Designing an antibody against a Saprospiraceae DUF2147 domain

The binder, an antibody Fv, covers several strands and an adjoining loop of a DUF2147 domain-containing protein from Saprospiraceae. The strands present lysines and arginines, while the loop is largely hydrophobic. All structures and binding outcomes here are computed rather than measured.

Target sequence: MKYRISLFILLGIFVQSGFSQNAIGIWKNLDDSDGKEKSHIEIYEHNGKLRGKVIKLLPSATITKCDQCTGDKKGKSLVGMDILWDMVKVGNKWENGEILDPKSGKIYSCKIELDGKDKLKVRGFMGVSILGRTQTWYKVK

Starting design: VH: QVQLVQSGAEVKKPGSSVKVSCKASGGNTDLSGSMISWVRQAPGQGLEWMGGIFFIFDEINYAQKFQGRVTITADESTSTAYMELSSLRSEDTAVYYCARMNAKDLDFVWGQGTTVTVSS VL: DIQMTQSPSSVSTSVGDRVTITCRASQDIDDELAWYQQKPGKAPKLLIYDASKLLSGVPSRFSGSGSGTDFTLTISTLQPEDFATYYCQQVWWPPYTFGGGTKVDIK

A model of the two together, with the target as the first chain:
């Protein structure tokens, strides 16, 4: 019985599944003040860069529209809105993109990094990253 | 070049309060693109972050150790930040610094420090 | 809170020596680490941000490296003006805690 090739194929599949670390997927963010879920964000790829779209608002969300936004986003529903865009993969991180805060309508420079398999560190900043803060988004199953 | 000028040294009794000011002058005095932190240093000790006002995020954060005793405020029209520490104890004897980090100018400036002495 | 462990606490050294200072975070802070220099009676001065980026005007003998939890400040060829205390600070998540400091003294 010659199962060594099959074992490598299974390990190869397992390696692809277990070693593929990717920010693509559905993530939930939490309110910093009470720890409750506010929204689900889908991170997806477009033209080799990552984008993020609000796909669901949870009951603890305090807004449903971007009233403080400018331009085409002003007054629009958060569900269906891209709030993260143009993230470029740099090593094991994604950088050079931007993130929108729907409450303030402000846009920040952004970088993101996986923390294990179930957390995403999302840092918004202005100018240099030292002038920033990091949120944790959690994988939705 | 911007400077942060802090209020002068103070001697306080236990149980009282102190309010330290930190004024930006001589350069880009607009606070709106910045973060101002308050950091203290007890005699012979290291640096301890107390809290900060994050104009870029419209937020104020306090270290848990000081929550309930520290209040950070600012007056953007005078380019001045304030830190008030209440219920002073002898272990609050320290030099208190403000530090400003400005994204637009990449300007990272510390005030000269304010010595607060708490003694009976 | 994220604890920052800095070592050594002091070093006695001579002009021209290579000095290495380490800083360890209690959790992954990516590259969100700053290094400061402080001379007696003076406010701290930022040297390095994002673990490895020199602030404009800082001499090239200073370098920083590391990511995640382990970080290093190196002074390649110590100068007389470099005798000071050095601090790391994480700027990943509040409170933005400092290391305990490393005093670099003349031998």
């Amino acid at each position: 019985m010659k199962y060594r090739i099959s074992l490598f194929i299974l390990l190869g599949i397992f390696v692809q599944s277990g070693f593929s670390q990717n920010a693509i997927g559905i993530w939930k963010n939490l309110d910093d003040s009470d720890g409750k879920e506010k929204s689900h964000i889908e991170i997806y790829e477009h033209n080799g860069k990552l984008r993020g779209k609000v796909i669901k608002l949870l009951p603890s969300a305090t807004i449903t529209k971007c009233d403080q936004c400018t331009g085409d986003k002003k007054g629009k529903s958060l569900v269906g809105m891209d709030i993260l865009w143009d993230m470029v993969k740099v090593g094991n991180k994604w950088e050079n993109g931007e993130i929108l805060d729907p409450k303030s309508g402000k846009i920040y420079s952004c970088k993101i990094e996986l923390d294990g398999k179930d957390k995403l560190k999302v840092r918004g900043f202005m100018g240099v990253s030292i002038l920033g803060r990091t949120q944790t988004w959690y994988k939705v199953k | 070049q911007v400077q942060l000028v802090q209020s002068g040294a103070e001697v306080k009794k236990p149980g009282s309060s102190v309010k330290v000011s930190c004024k930006a002058s001589g350069g880009n005095t607009d606070l709106s693109g910045s973060m101002i932190s308050w950091v203290r240093q007890a005699p012979g000790q290291g640096l301890e972050w107390m809290g900060g006002i994050f104009f870029i995020f419209d937020e104020i954060n306090y270290a848990q150790k000081f929550q309930g005793r520290v209040t950070i405020t600012a007056d953007e029209s005078t380019s001045t930040a304030y830190m008030e520490l209440s219920s002073l104890r002898s272990e609050d004897t320290a030099v208190y610094y403000c530090a400003r980090m400005n994204a637009k100018d990449l300007d990272f400036v510390w005030g000269q420090g304010t010595t607060v002495t708490v003694s009976s | 809170d994220i604890q920052m462990t800095q070592s050594p606490s002091s070093v006695s050294t001579s002009v021209g020596d290579r000095v290495t200072i380490t800083c360890r975070a209690s959790q992954d802070i990516d590259d969100e680490l700053a290094w400061y220099q402080q001379k007696p009676g003076k406010a701290p001065k930022l040297l390095i941000y994002d673990a490895s980026k020199l602030l404009s005007g800082v001499p090239s003998r200073f370098s920083g490296s590391g990511s995640g939890t382990d970080f290093t400040l190196t002074i390649s060829t110590l100068q007389p003006e470099d005798f000071a205390t050095y601090y790391c600070q994480q700027v990943w998540w509040p409170p933005y805690t400092f290391g305990g400091g490393t005093k670099v003294d003349i031998k």

Residues are numbered sequentially along each chain, not by an antibody numbering scheme.

Round 1. What does heavy-chain Phe57His do in CDR-H2, where the phenylalanine rests against target Tyr108, Gly124, Gly132 and Arg133? Prediction: A large loss relative to the starting design, which is kept. The mutant cannot be placed on the target with confidence. Histidine is smaller and more polar, and probably suits this patch less well than a nonpolar ring.

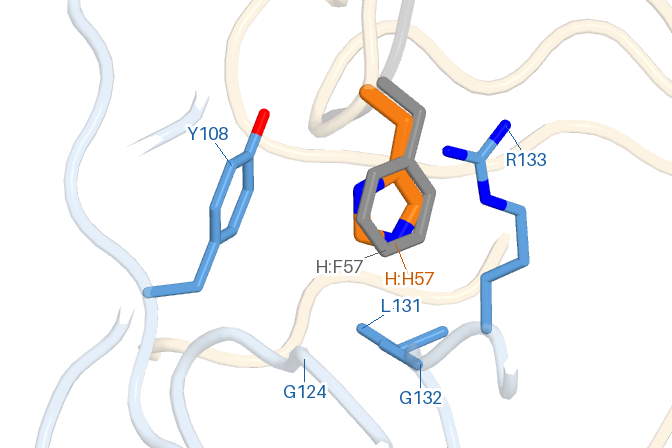
Heavy-chain Phe57His, with the old side chain in gray, the new one in orange, and target Tyr108, Gly124, Leu131, Gly132 and Arg133 in blue. Throughout, dashed lines are the polar contacts of just the one model drawn; the text follows the consensus of the predictions, so the two can differ.

Round 2. How does light-chain Trp92Asp fare in CDR-L3? The tryptophan lies against target Lys121 and Thr134 and has a backbone hydrogen bond to Arg123. Prediction: The mutation is strongly beneficial and gives the best design so far. Aspartate forms a salt bridge with target Lys121 and hydrogen-bonds to Thr134, while light-chain Asp50 gains a bond to the backbone of target Ser129. The added hydrogen bonding may help, though several contacts shift together.

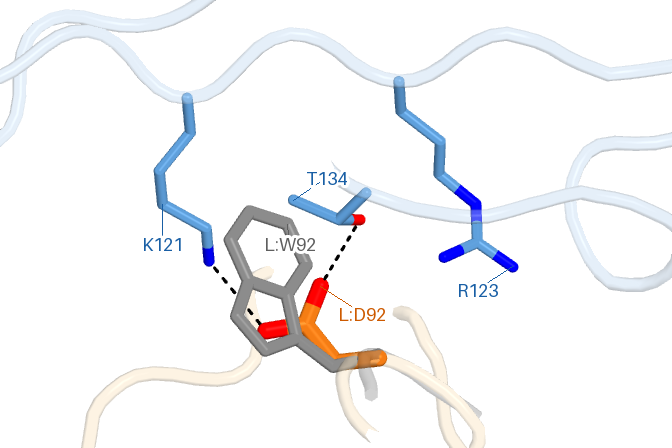
Light-chain Trp92Asp beside target Lys121, Arg123 and Thr134.

Round 3. What follows from heavy-chain Ile56Val in CDR-H2? The isoleucine touches target Tyr108, Met126 and Leu131, with backbone hydrogen bonds to Lys106 and Tyr108. Prediction: A loss, so isoleucine stays. Valine keeps those bonds but no longer reaches target Leu131, suggesting that isoleucine's extra carbon helps fill this hydrophobic spot.

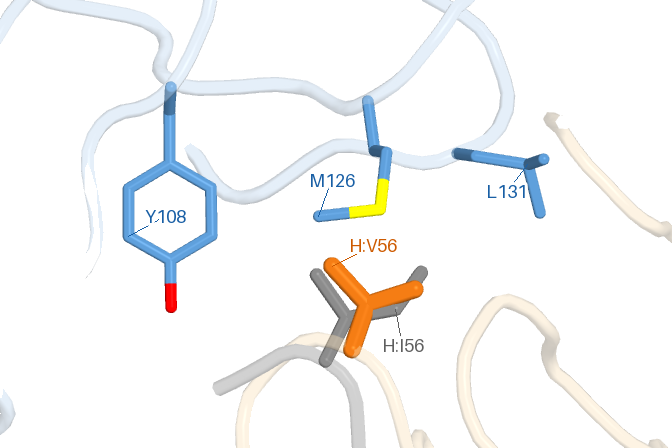
Heavy-chain Ile56Val with target Tyr108, Met126 and Leu131.

Round 4. What about heavy-chain Phe55Arg, at a CDR-H2 residue whose only contact is a backbone hydrogen bond to target Lys106? Prediction: This is strongly deleterious and is dropped. The bond survives, so the local contacts do not explain the result. The phenylalanine may support the loop's shape, or a positive charge may be unwelcome near this basic surface.

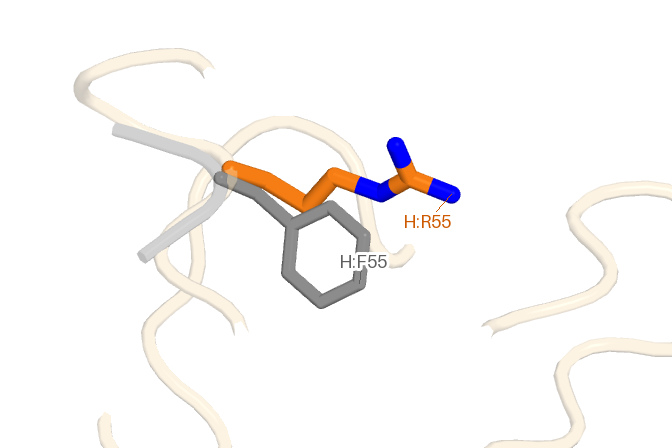
Heavy-chain Phe55Arg, with no target residue near enough to be drawn.

Round 5. How do heavy-chain Ala103Gly, light-chain Glu32Tyr and light-chain Tyr96Gln work together? In CDR-H3, Ala103 touches target Met126. In CDR-L1, Glu32 forms salt bridges with target Lys111 and Arg123 and hydrogen-bonds to Ser129. In CDR-L3, Tyr96 grazes target Gly132 and Arg133. Prediction: The combination brings a loss and is set aside. The glycine only skims the target, the new tyrosine keeps just the packing against target Arg123, and the glutamine has no lasting contact. A sparser interface is a plausible cause, but no single mutation can be blamed.

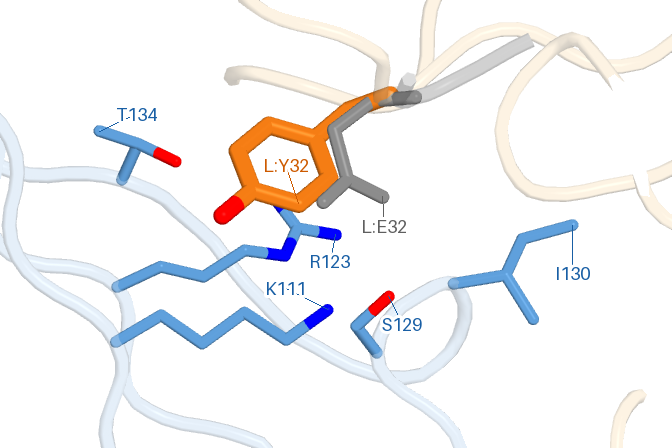
Light-chain Glu32Tyr among target Lys111, Arg123, Ser129, Ile130 and Thr134.

Round 6. What happens when heavy-chain Phe57Tyr adds a hydroxyl to the ring lying on target Tyr108, Gly124, Gly132 and Arg133? Prediction: A large loss follows, with no reliable placement of the antibody, and phenylalanine remains. As with histidine, the site seems to resist a polar group, and it may also lack room for the longer side chain.

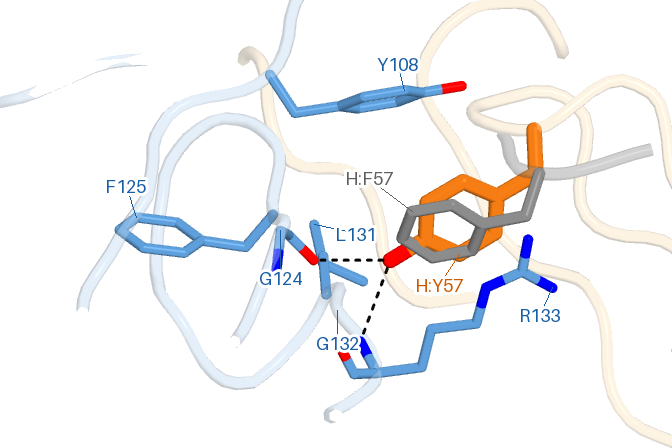
Heavy-chain Phe57Tyr with target Tyr108, Gly124, Phe125, Leu131, Gly132 and Arg133.

Round 7. What is the effect of light-chain Asp92Asn, which removes the charge from a residue paired with target Lys121 and hydrogen-bonded to Thr134? Prediction: The mutation is neutral, and the design with aspartate continues. Asparagine loses the salt bridge but has backbone hydrogen bonds to target Arg123 and Thr134. A negative charge therefore appears dispensable here.

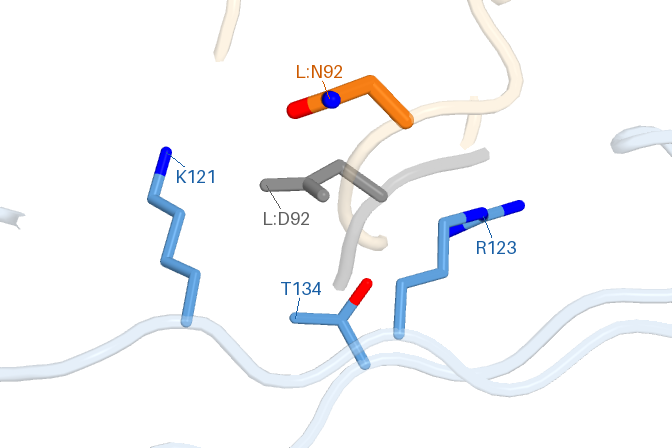
Light-chain Asp92Asn beside target Lys121, Arg123 and Thr134.

Round 8. How does light-chain Asp30Gly turn out in CDR-L1? The aspartate forms salt bridges with target Lys93 and Lys111 but also sits near the like-charged Glu113. Prediction: It is deleterious and is not kept. Glycine makes only glancing contact with target Glu113 and Lys121. The lost salt bridges probably outweigh any relief from repulsion, and glycine may also loosen the loop.

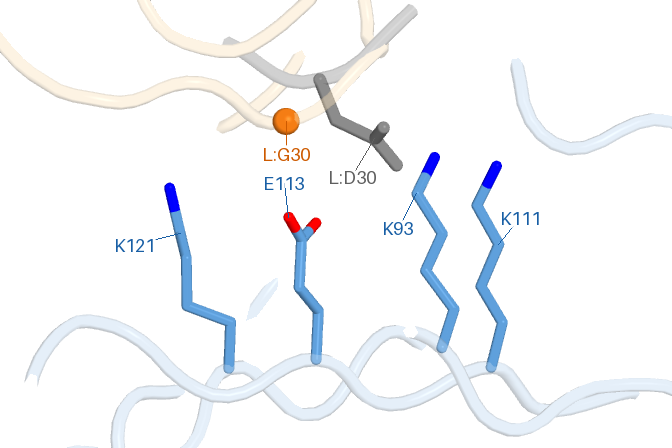
Light-chain Asp30Gly with target Lys93, Lys111, Glu113 and Lys121.

Round 9. What comes of light-chain Glu32Ile alone? The glutamate pairs with target Lys111 and Arg123, hydrogen-bonds to Ser129, and presses against Arg123 and Ser129. Prediction: A gain, making this the best design so far, with light-chain Asp92 and Ile32 both carried forward. Isoleucine gives up the polar bonds but keeps the packing and extends it to target Ile130. At this edge of the hydrophobic loop, a close nonpolar fit seems worth more than the salt bridges.

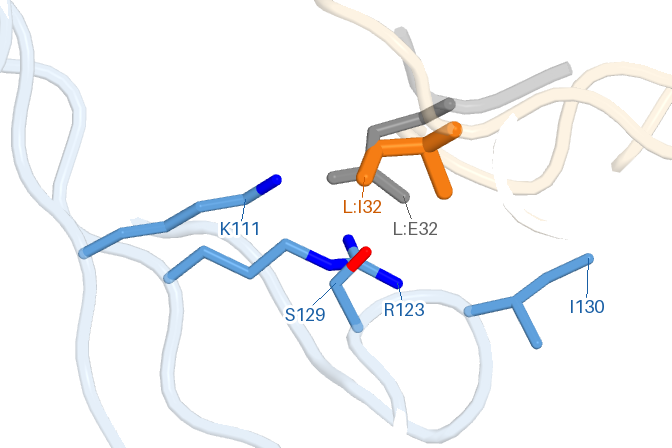
Light-chain Glu32Ile with target Lys111, Arg123, Ser129 and Ile130.

Round 10. What does light-chain Tyr96Arg change, given that the tyrosine only brushes target Gly132? Prediction: The result is a loss, and tyrosine is retained. Arginine hydrogen-bonds to the backbone of target Gly132 but brings its positive charge close to target Arg123. That repulsion may cost more than the bond returns.

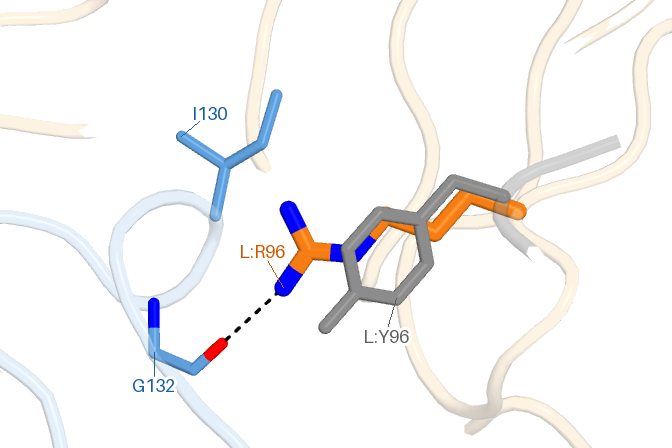
Light-chain Tyr96Arg near target Ile130 and Gly132.

Round 11. How do light-chain Ile32Asp, Ala34Lys and Asp50Leu fare as a set? Ile32 sits against target Arg123, Ser129 and Ile130, and Ala34, also in CDR-L1, grazes Ile130. In CDR-L2, Asp50 hydrogen-bonds to target Ser129 and the backbone of Ile130. Prediction: The set is strongly deleterious and is discarded, with no dependable model of the complex. Placing charges beside target Ile130 while removing a hydrogen-bonding side chain could explain this, but the effects cannot be separated.

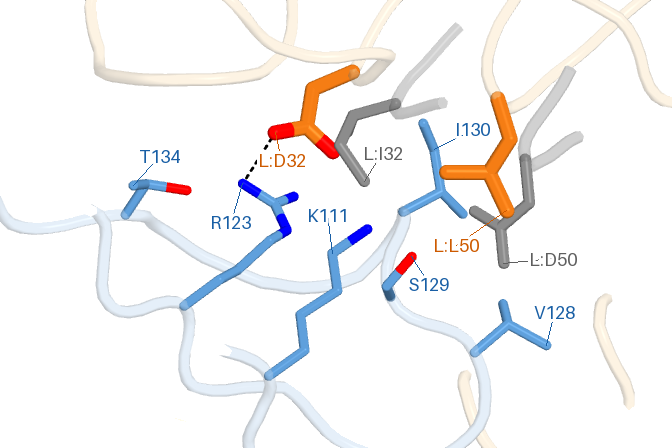
Light-chain Ile32Asp and Asp50Leu with target Lys111, Arg123, Val128, Ser129, Ile130 and Thr134.

Round 12. What results from heavy-chain Phe57Glu, which puts an acid where the ring meets target Tyr108, Gly124, Gly132 and Arg133? Prediction: The loss is large, and phenylalanine stays. Glutamate forms a salt bridge with target Arg133 but approaches the like-charged target Asp101. The ring's packing disappears, as does the backbone bond from heavy-chain Ile56 to target Tyr108. Together with histidine and tyrosine, this points to a need for a nonpolar ring.

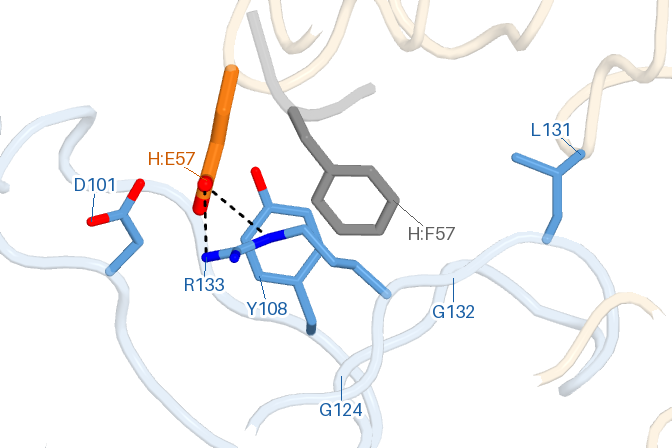
Heavy-chain Phe57Glu with target Asp101, Tyr108, Gly124, Leu131, Gly132 and Arg133.

Round 13. What do heavy-chain Met101Ala, light-chain Ile32Leu and light-chain Asp92Phe do together? Met101, in CDR-H3, touches target Leu131, and Ile32 touches target Arg123, Ser129 and Ile130. Asp92 now pairs with both target Lys121 and Arg123 and hydrogen-bonds to Thr134. Prediction: They produce a large loss and are left behind. Alanine still touches target Leu131, but leucine misses Ile130. Phenylalanine trades the salt bridges for packing on target Lys121 and Thr134, with backbone bonds to Arg123 and Thr134. Thinner coverage of the hydrophobic loop may be responsible, though no mutation is isolated.

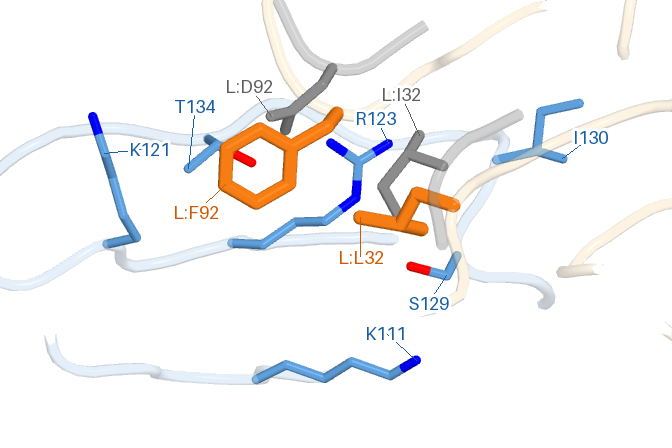
Light-chain Asp92Phe and Ile32Leu with target Lys111, Lys121, Arg123, Ser129, Ile130 and Thr134.

Round 14. What is the joint effect of heavy-chain Gly33Tyr, light-chain Asp31Asn and light-chain Asp92Trp? Gly33, in CDR-H1, has no stable contact. Asp31, in CDR-L1, pairs with target Lys111, while Asp92 pairs with target Lys121 and Arg123 and hydrogen-bonds to Thr134. Prediction: The combination is beneficial, and all three mutations enter the best design so far. Tyrosine reaches target Met126, and asparagine hydrogen-bonds to Lys111. Tryptophan lies against target Lys121, Arg123 and Thr134, with backbone bonds to the last two. Added packing may offset the lost salt bridges, but the credit cannot be divided. Since replacing this tryptophan gave a predicted gain in round 2, its value may depend on its surroundings, or the other mutations may compensate for it.

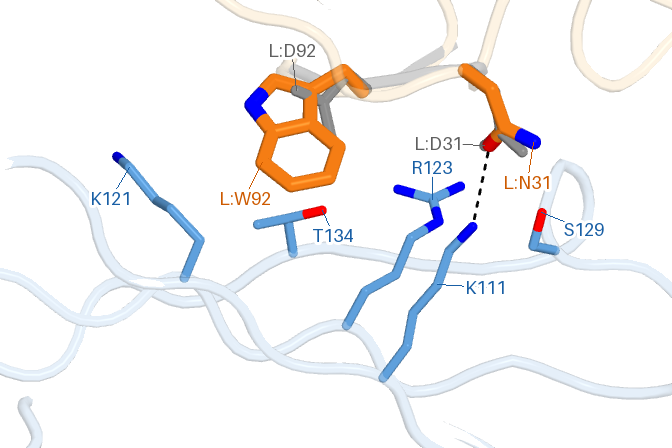
Light-chain Asp92Trp and Asp31Asn with target Lys111, Lys121, Arg123, Ser129 and Thr134.

Round 15. How does heavy-chain Leu106Asn fare in CDR-H3, where the leucine rests on target Val128? Prediction: It is deleterious, so leucine stays. Asparagine only skims target Gly127, Val128 and Leu131. A polar amide is probably a poor substitute for leucine against these nonpolar residues.

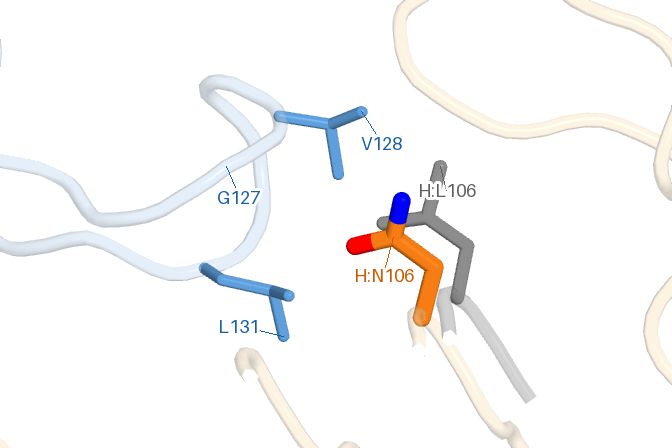
Heavy-chain Leu106Asn near target Gly127, Val128 and Leu131.

The best design overall comes from round 14, with a large predicted gain over the start and a confidently modelled interface. It carries heavy-chain Gly33Tyr and light-chain Asp31Asn and Glu32Ile, with light-chain position 92 back at tryptophan.

Final design: VH: QVQLVQSGAEVKKPGSSVKVSCKASGGNTDLSYSMISWVRQAPGQGLEWMGGIFFIFDEINYAQKFQGRVTITADESTSTAYMELSSLRSEDTAVYYCARMNAKDLDFVWGQGTTVTVSS VL: DIQMTQSPSSVSTSVGDRVTITCRASQDIDNILAWYQQKPGKAPKLLIYDASKLLSGVPSRFSGSGSGTDFTLTISTLQPEDFATYYCQQVWWPPYTFGGGTKVDIK

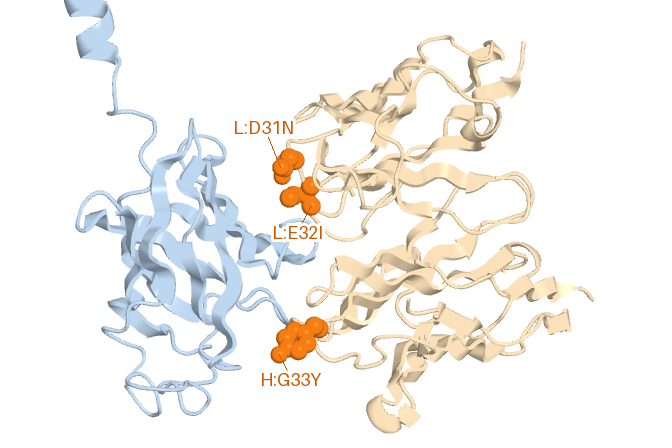
The whole final complex, with the target in pale blue, the binder in pale orange, and side chains that differ from the start as orange spheres.

What does this target want from a binder? The predictions favor close nonpolar packing around target Met126, Val128, Ile130 and Leu131, supplied by heavy-chain Ile56 and Leu106 and light-chain Ile32. Heavy-chain Tyr33 adds to that coverage, though it was never tested alone. The clearest preference is for phenylalanine at heavy-chain 57, against target Tyr108, Gly124 and Gly132. Heavy-chain 55 also favors phenylalanine over arginine.

Around that core, the predictions favor aspartate at light-chain 30, facing target Lys93 and Lys111. The modelled interface also retains salt bridges from heavy-chain Asp58 and Glu59 to target Lys106 and Arg133, and hydrogen bonds from light-chain Asp50 to the loop. Light-chain 92 accepts aspartate, asparagine or, in the final setting, tryptophan, each hydrogen-bonding to target Thr134. The predictions argue against polar groups at heavy-chain 57, smaller or polar residues at heavy-chain 56 and 106, and arginine at heavy-chain 55 or light-chain 96.